# Nanobody variants against a bacterial plasmid maintenance system killer protein

The surface covered by this nanobody on the bacterial plasmid maintenance system killer protein consisted of a long loop, the C-terminal tail, and adjoining parts of helix and strand. All structures and outcomes reported here reflect how a predictive model saw the interface, and none was measured in a laboratory.

Target sequence: MILSFKDKETESFYHSGKSKVFPQEIQKRALLKLDALSYATNTKDLKAPPSNHLEKLSGNLQGFYNILINAKYRIIFKFDTNAYEVSILDYH

Starting nanobody: EVQLVESGGGVVQPGRSLRLSCAASGFDLSDSGMHWVRQAPGKGLEWIGNIYSDGSTDYNPSLKSLVTISRDDSTNTLYLQMNSLRAEDTAIYYCAKANYYIDNNKLGEALAYWGKGTLVTVSS

Predicted complex (target, then binder):
Amino acid sequence: MILSFKDKETESFYHSGKSKVFPQEIQKRALLKLDALSYATNTKDLKAPPSNHLEKLSGNLQGFYNILINAKYRIIFKFDTNAYEVSILDYH
Amino acid sequence: EVQLVESGGGVVQPGRSLRLSCAASGFDLSDSGMHWVRQAPGKGLEWIGNIYSDGSTDYNPSLKSLVTISRDDSTNTLYLQMNSLRAEDTAIYYCAKANYYIDNNKLGEALAYWGKGTLVTVSS
């Protein structure tokens, strides 16, 4: 399950299925990734498919994980048994 | 404390292969993405590629056919396999670990921990 979101834009997008903020071309894939995150019971579930490029983050984002939506957009999250502080971010 | 130590460099003839090692301590390679970067004499840094926590890899498109990044989680060691070496591959080779940050609602990455490097000289 996803217990919380880090930002309103990601939360609204997940519940409504649409966004004015995120590019149209990523929205279907982003929702599929968020659903996969919602069904995950541990982070190992997210190692597949390899296109996720699951990574545990360091530095200022210690405690977060990262999976790819595409080359430009990522989902970051914390995880214990469920996902929390979930956010979609532009990567640069 | 994060420490990275590269080894396996040396003088090799063109066309040969070489495998570099990066011994990591202070963190588990299975929990962190890692990068290989090189710097040829008098040149800037050139990113070679990275390996993610899950073992997947990305490469600089110009080097993709020449290199393979792998790791051994049991020894906490990162590898760079280089094939068909050319004189232009002469460089100091570094392994590096990123820090991540958020800037203007974007996810940023900066290579913050570096080894001392290992010199590879490809000499004809």

Residues are numbered sequentially along each chain, without an antibody numbering scheme. At the outset, the binder's first two complementarity-determining regions, CDR1 and CDR2, met the target loop from His53 to Lys56, while CDR3 covered its continuation to Leu61 and the tail from Leu89 to His92. Each candidate was made from, and ranked against, the best design up to that point, called the parent sequence.

## The CDR3 edge and CDR2

The predicted effect of glycine 108 to threonine on binding was neutral. Either residue at this CDR3 position only grazed target His92. Nearby, binder Tyr100 gained a backbone hydrogen bond with target Leu61, and binder Leu107 met target Ile76, without evident benefit. Glycine was retained.

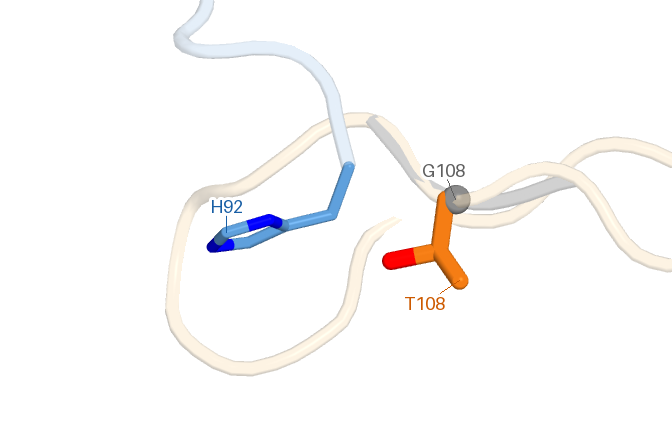
Glycine 108 to threonine beside target His92, with the old residue in gray, the new side chain in orange and the target in blue. Here and below, any dashes link polar atoms that lie close in one sampled model; some don't hold up in repeat predictions, and the text doesn't count them.

For this binder, serine 53 to lysine was predicted to hinder binding. The serine, in CDR2, had hydrogen-bonded to the backbone of target Lys56, whereas the lysine candidate could not be placed reliably. A long side chain probably did not fit so close to the target's main chain.

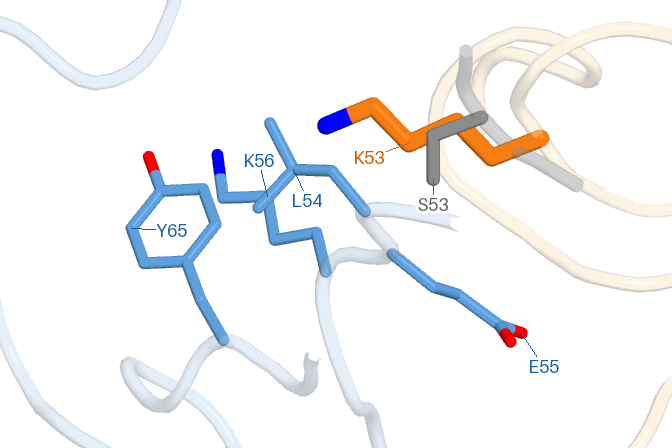
Serine 53 to lysine, with target Leu54, Glu55, Lys56 and Tyr65.

Next to the parent sequence, the threonine 57 to arginine candidate was expected to bind about equally well. Both residues made only marginal contact with target His53, suggesting that this CDR2 position lay at the rim. The mutation was not kept.

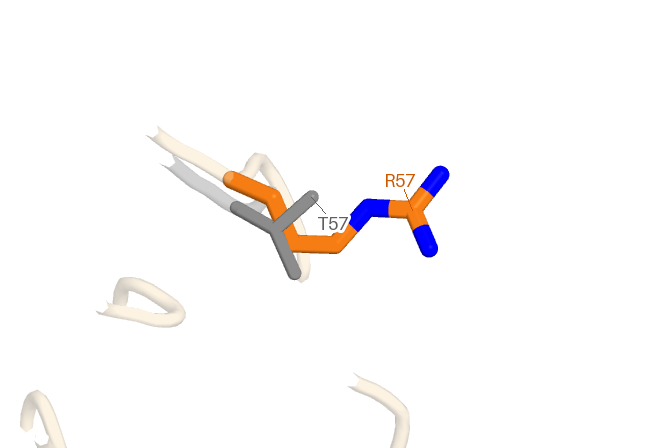
Threonine 57 to arginine, with no target residue near enough to be drawn.

The predictions suggested that aspartate 54 to glutamate left affinity for the target higher. In CDR2, the aspartate had rested against target Lys47, His53 and Leu54 and hydrogen-bonded to the Leu54 backbone. Glutamate instead lay against target Pro50 and His53 and hydrogen-bonded to the histidine. Its extra methylene may have brought the same charge to a better partner. This candidate became the parent sequence.

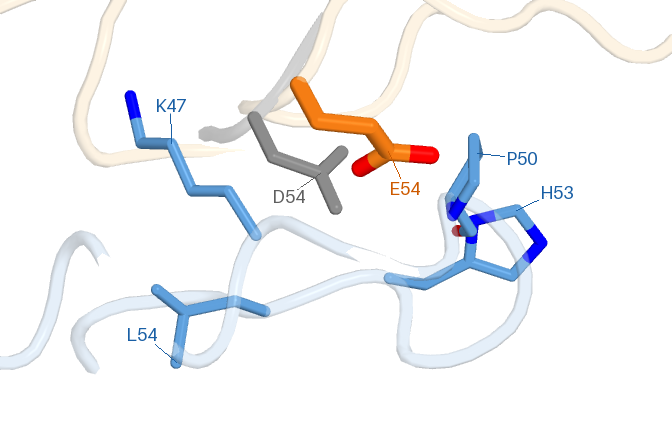
Aspartate 54 to glutamate among target Lys47, Pro50, His53 and Leu54.

## Along the target loop

When serine 32 to arginine was modeled, the complex was strongly destabilized. This CDR1 serine had only brushed target Glu55, yet no dependable binding arrangement emerged with arginine. Its bulk presumably outweighed any attraction to the glutamate.

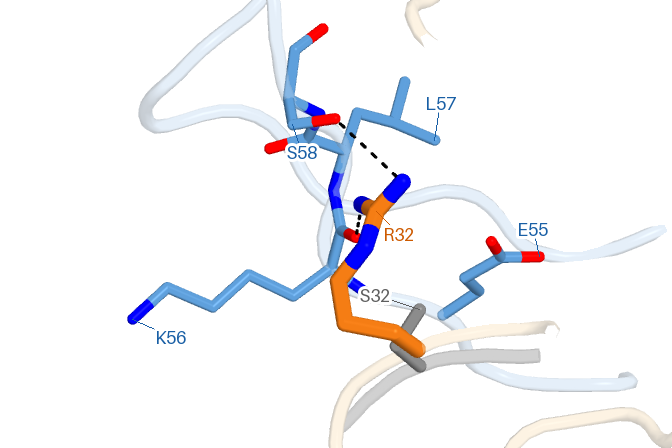
Serine 32 to arginine beside target Glu55, Lys56, Leu57 and Ser58.

The computed effect of alanine 98 to valine on binding was highly detrimental. The alanine, near the start of CDR3, had minimal contact with target Ser58, and the valine complex was too uncertain to interpret. A branched side chain may have disturbed the shape of CDR3.

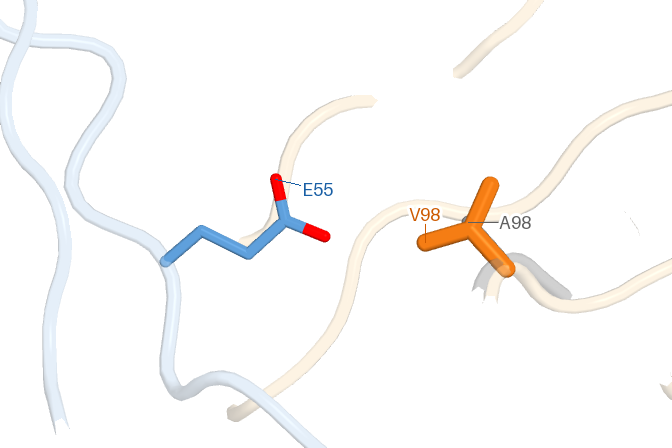
Alanine 98 to valine, shown with target Glu55.

For this nanobody, tyrosine 100 to leucine was predicted to hinder binding severely. The CDR3 tyrosine had hydrogen-bonded to target Glu55 and lain against both Glu55 and Leu57. Leucine offers neither a flat ring nor a side-chain hydrogen-bond donor, which could explain why the candidate had no well-defined position on the target.

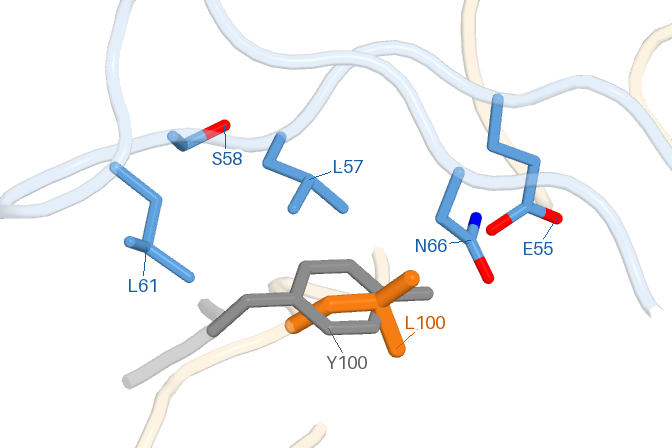
Tyrosine 100 to leucine among target Glu55, Leu57, Ser58, Leu61 and Asn66.

Compared with the parent sequence, the glutamate 54 to valine candidate was expected to bind worse. Valine lost the hydrogen bond from CDR2 to target His53 and only skimmed that residue and target Lys47, Pro50 and Leu54. Binder Asn99 also moved its hydrogen bond from the backbone of target Gly59 to that of Asn60. Together with the aspartate result, this suggested that position 54 needed both reach and a polar tip.

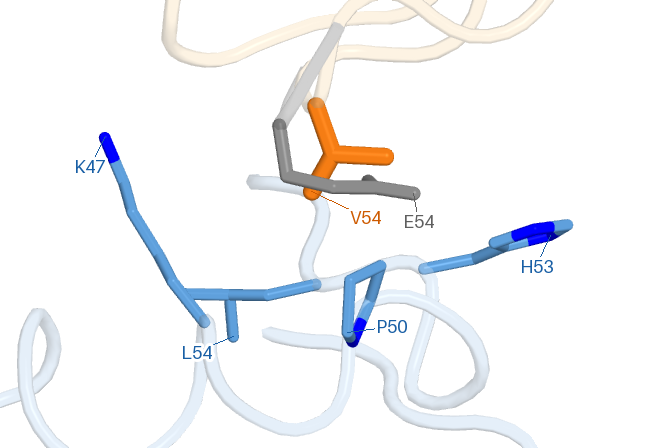
Glutamate 54 to valine, with target Lys47, Pro50, His53 and Leu54.

Tyrosine 100 to tryptophan seemed to leave predicted affinity where it was. Tryptophan preserved the hydrogen bond to target Glu55 and the contacts with Glu55 and Leu57. It also reached target Leu61 and Tyr91 and formed backbone hydrogen bonds with Ser58, Asn60 and Leu61. An aromatic ring bearing a donor, which leucine had lacked, apparently sufficed, and tyrosine was retained.

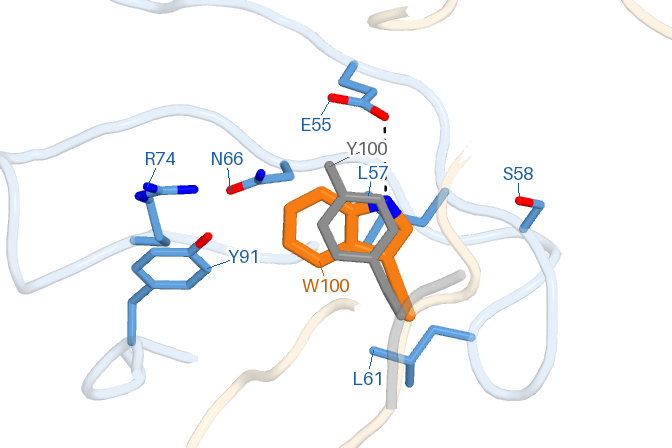
Tyrosine 100 to tryptophan amid target residues including Glu55, Leu57, Leu61 and Tyr91.

## CDR3 between the tail and the loop

When glutamate 109 to isoleucine was modeled, the complex was destabilized. Isoleucine still touched target Tyr91 but could not reproduce the glutamate's hydrogen bond to it, a plausible cause of the decline. Elsewhere, binder Leu107 lost contact with that tyrosine, binder Asp103 met target His92, and binder Asn99 again switched from target Gly59 to Asn60.

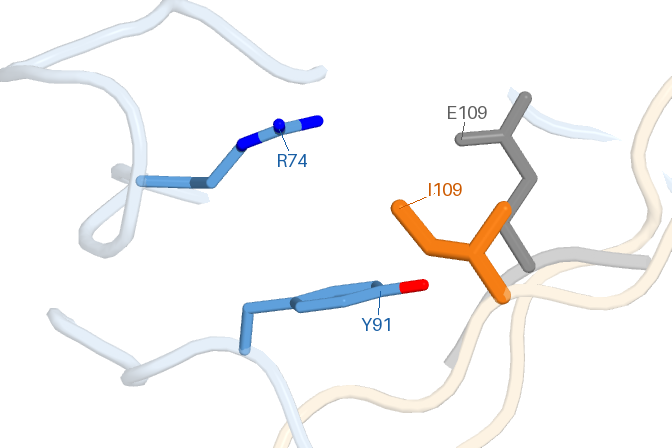
Glutamate 109 to isoleucine beside target Arg74 and Tyr91.

The predicted effect of asparagine 99 to alanine on binding was favorable. Alanine gave up a hydrogen bond to the backbone of target Gly59 and sat only lightly against Ser58 and Gly59, while binder Tyr100 gained a backbone hydrogen bond with target Asn60. The smaller residue may have let the two main chains pair more comfortably. Ala99 joined Glu54 in the parent sequence.

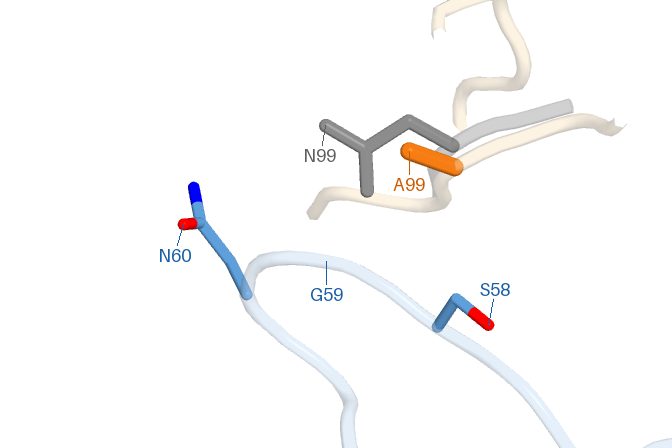
Asparagine 99 to alanine alongside target Ser58, Gly59 and Asn60.

## The rings of target His53 and Tyr91

For this binder, tyrosine 52 to phenylalanine was computed to be binding-neutral. Either ring at this CDR2 position rested on target His53, so the hydroxyl appeared dispensable. The parent sequence kept its tyrosine.

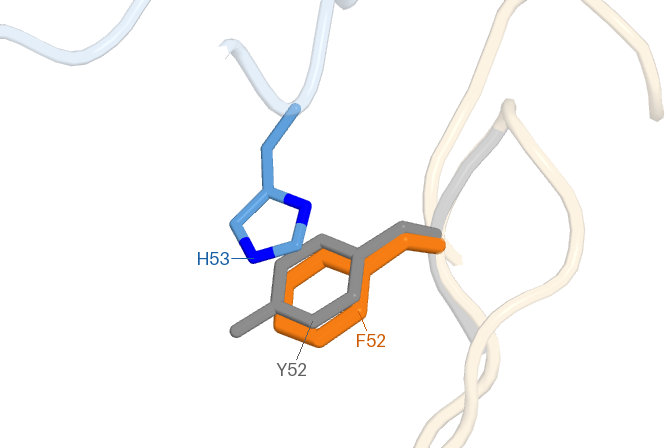
Tyrosine 52 to phenylalanine next to target His53.

Relative to the parent sequence, the glutamate 109 to tyrosine candidate was predicted to bind worse. As with isoleucine, contact with target Tyr91 survived but the hydrogen bond did not. Tyrosine's hydroxyl, held at the end of a rigid ring, was probably ill placed to stand in for the carboxylate.

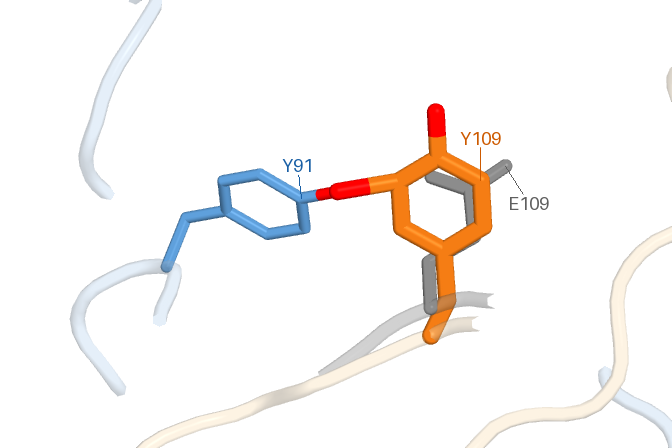
Glutamate 109 to tyrosine, with target Tyr91.

Tyrosine 52 to isoleucine appeared to leave modeled affinity far lower. The tyrosine had leaned on target His53, and with isoleucine no trustworthy complex was obtained. Since phenylalanine had been tolerated, the flat aromatic face was the likely requirement.

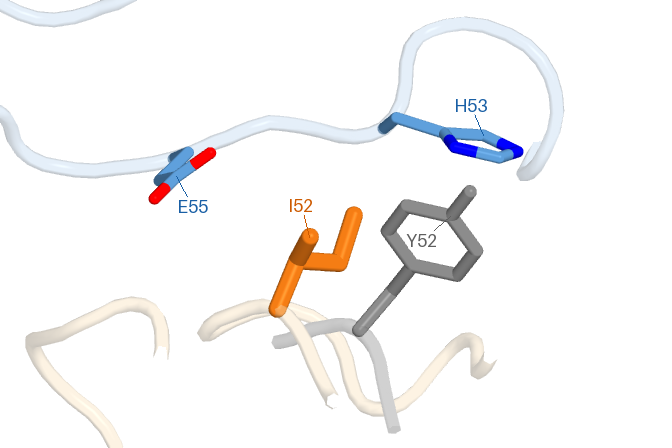
Tyrosine 52 to isoleucine near target His53 and Glu55.

## The target loop from Leu54 to Asn60

When glycine 33 to asparagine was modeled, the complex was stabilized. Glycine in CDR1 had scarcely reached target Glu55, whereas asparagine settled against it, perhaps filling a small gap with a suitably polar group. The gain came even though binder Lys97 lost its hydrogen bond to target Ser58, binder Leu107 parted from target Ile76, and Arg71 of the nanobody framework came near the similarly charged target Lys47. Asn33 was carried forward.

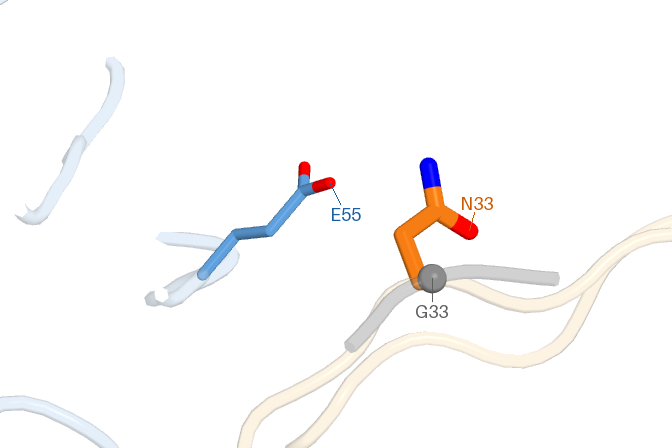
Glycine 33 to asparagine beside target Glu55.

The computed effect of lysine 97 to serine on binding was detrimental. This lysine, at the base of CDR3, had only glancing contact with target Lys56 and Ser58, and serine made no persistent contact at all. So small a change in contacts did not readily explain the result.

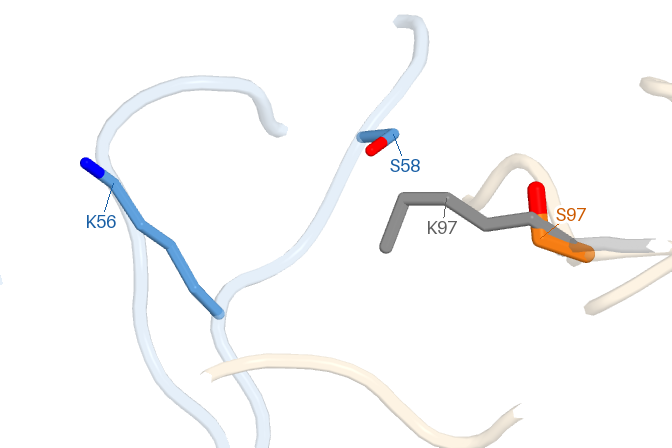
Lysine 97 to serine, with target Lys56 and Ser58.

For this nanobody, serine 53 to threonine was predicted to hinder binding. Threonine kept the hydrogen bond that serine now made to the backbone of target Leu54 and added contact with Leu54 and Glu55. Binder Asn33 gained hydrogen bonds to target Glu55, binder Lys97 regained its bond to target Ser58, and binder Arg71 was no longer close to target Lys47. However, binder Ser30 lost its backbone hydrogen bond to that lysine, and binder Tyr113 left target Ser58. These mixed changes gave no clear cause, although the added methyl may have shifted a close fit.

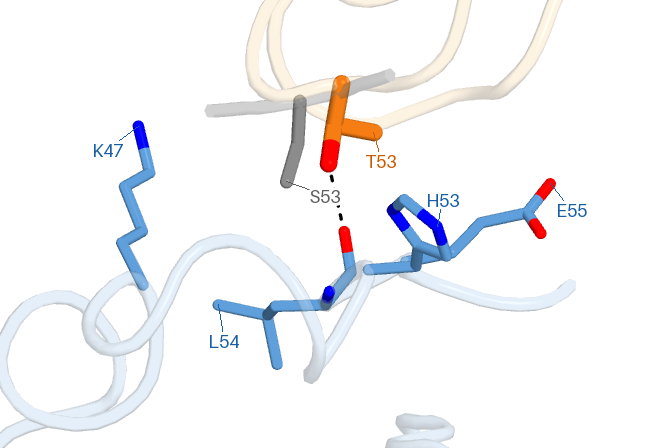
Serine 53 to threonine among target Lys47, His53, Leu54 and Glu55.

Next to the parent sequence, the asparagine 33 to tyrosine candidate was expected to bind far worse. Both residues lay against target Glu55, so the contacts alone did not account for the drop. The space that glycine had left open may have admitted an amide but not a large ring.

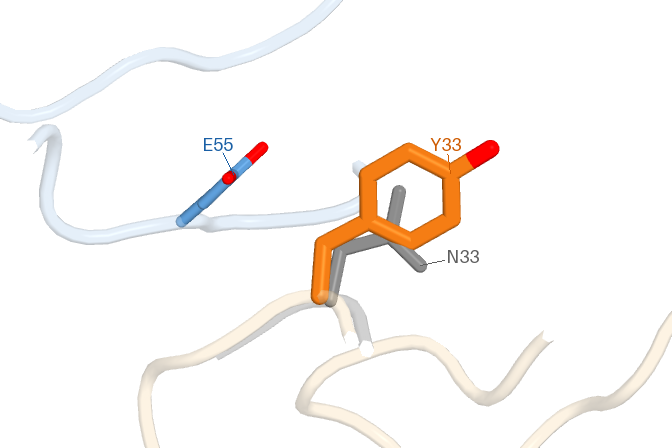
Asparagine 33 to tyrosine, shown with target Glu55.

Tyrosine 101 to methionine seemed to leave predicted affinity about unchanged. Both side chains at this CDR3 position rested against target Asn60, a contact that apparently needed no aromatic ring. The mutation was not adopted.

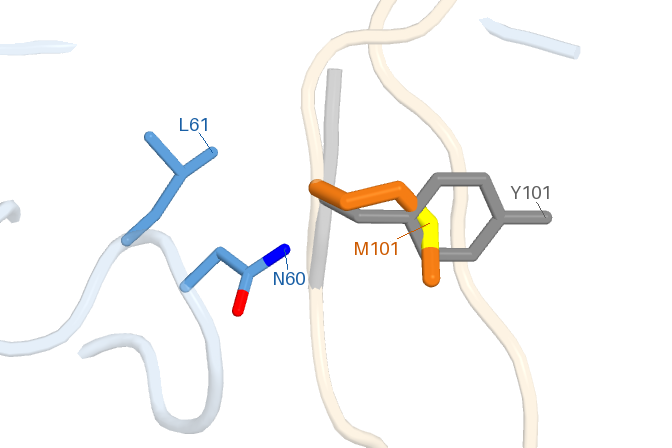
Tyrosine 101 to methionine beside target Asn60 and Leu61.

## The interface as a whole

The highest-ranked design combined glycine 33 to asparagine, aspartate 54 to glutamate and asparagine 99 to alanine. It was predicted to bind far better than the starting nanobody, and its interface was modeled with confidence.

Final nanobody: EVQLVESGGGVVQPGRSLRLSCAASGFDLSDSNMHWVRQAPGKGLEWIGNIYSEGSTDYNPSLKSLVTISRDDSTNTLYLQMNSLRAEDTAIYYCAKAAYYIDNNKLGEALAYWGKGTLVTVSS

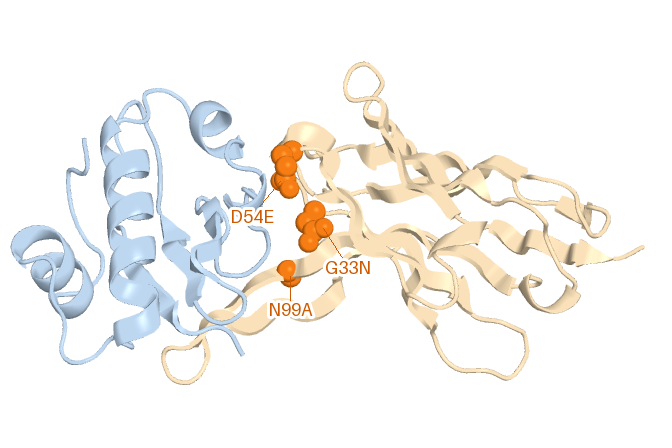
The whole final complex, with the target in pale blue, the binder in pale orange and side chains that differ from the start as orange spheres.

The predictions favored a binder that held the target's loop and tail together. At target His53, they preferred an aromatic ring at binder position 52 and the reach and hydrogen bonding of glutamate at 54. At target Glu55, they preferred asparagine at binder position 33 and an aromatic donor, tyrosine or tryptophan, at 100. Alanine was favored over asparagine at 99, possibly because it eased backbone pairing with the loop.

On the tail, the predictions favored binder Glu109, with its hydrogen bond to target Tyr91. Binder Lys106 formed a salt bridge with target Asp90, binder Ile102 and Leu107 covered target Leu89, and the Leu107 backbone paired with target Asp90 and His92, although these binder positions were never varied.

Binder positions 57, 101 and 108 tolerated the replacements tried, without benefit. The predictions argued against enlarging the binder's Ser32, Ser53 or Ala98, placing a large ring at 33, trading the rings at 52 and 100 for aliphatic side chains, shortening Lys97 to serine, or giving up the carboxylate at 109.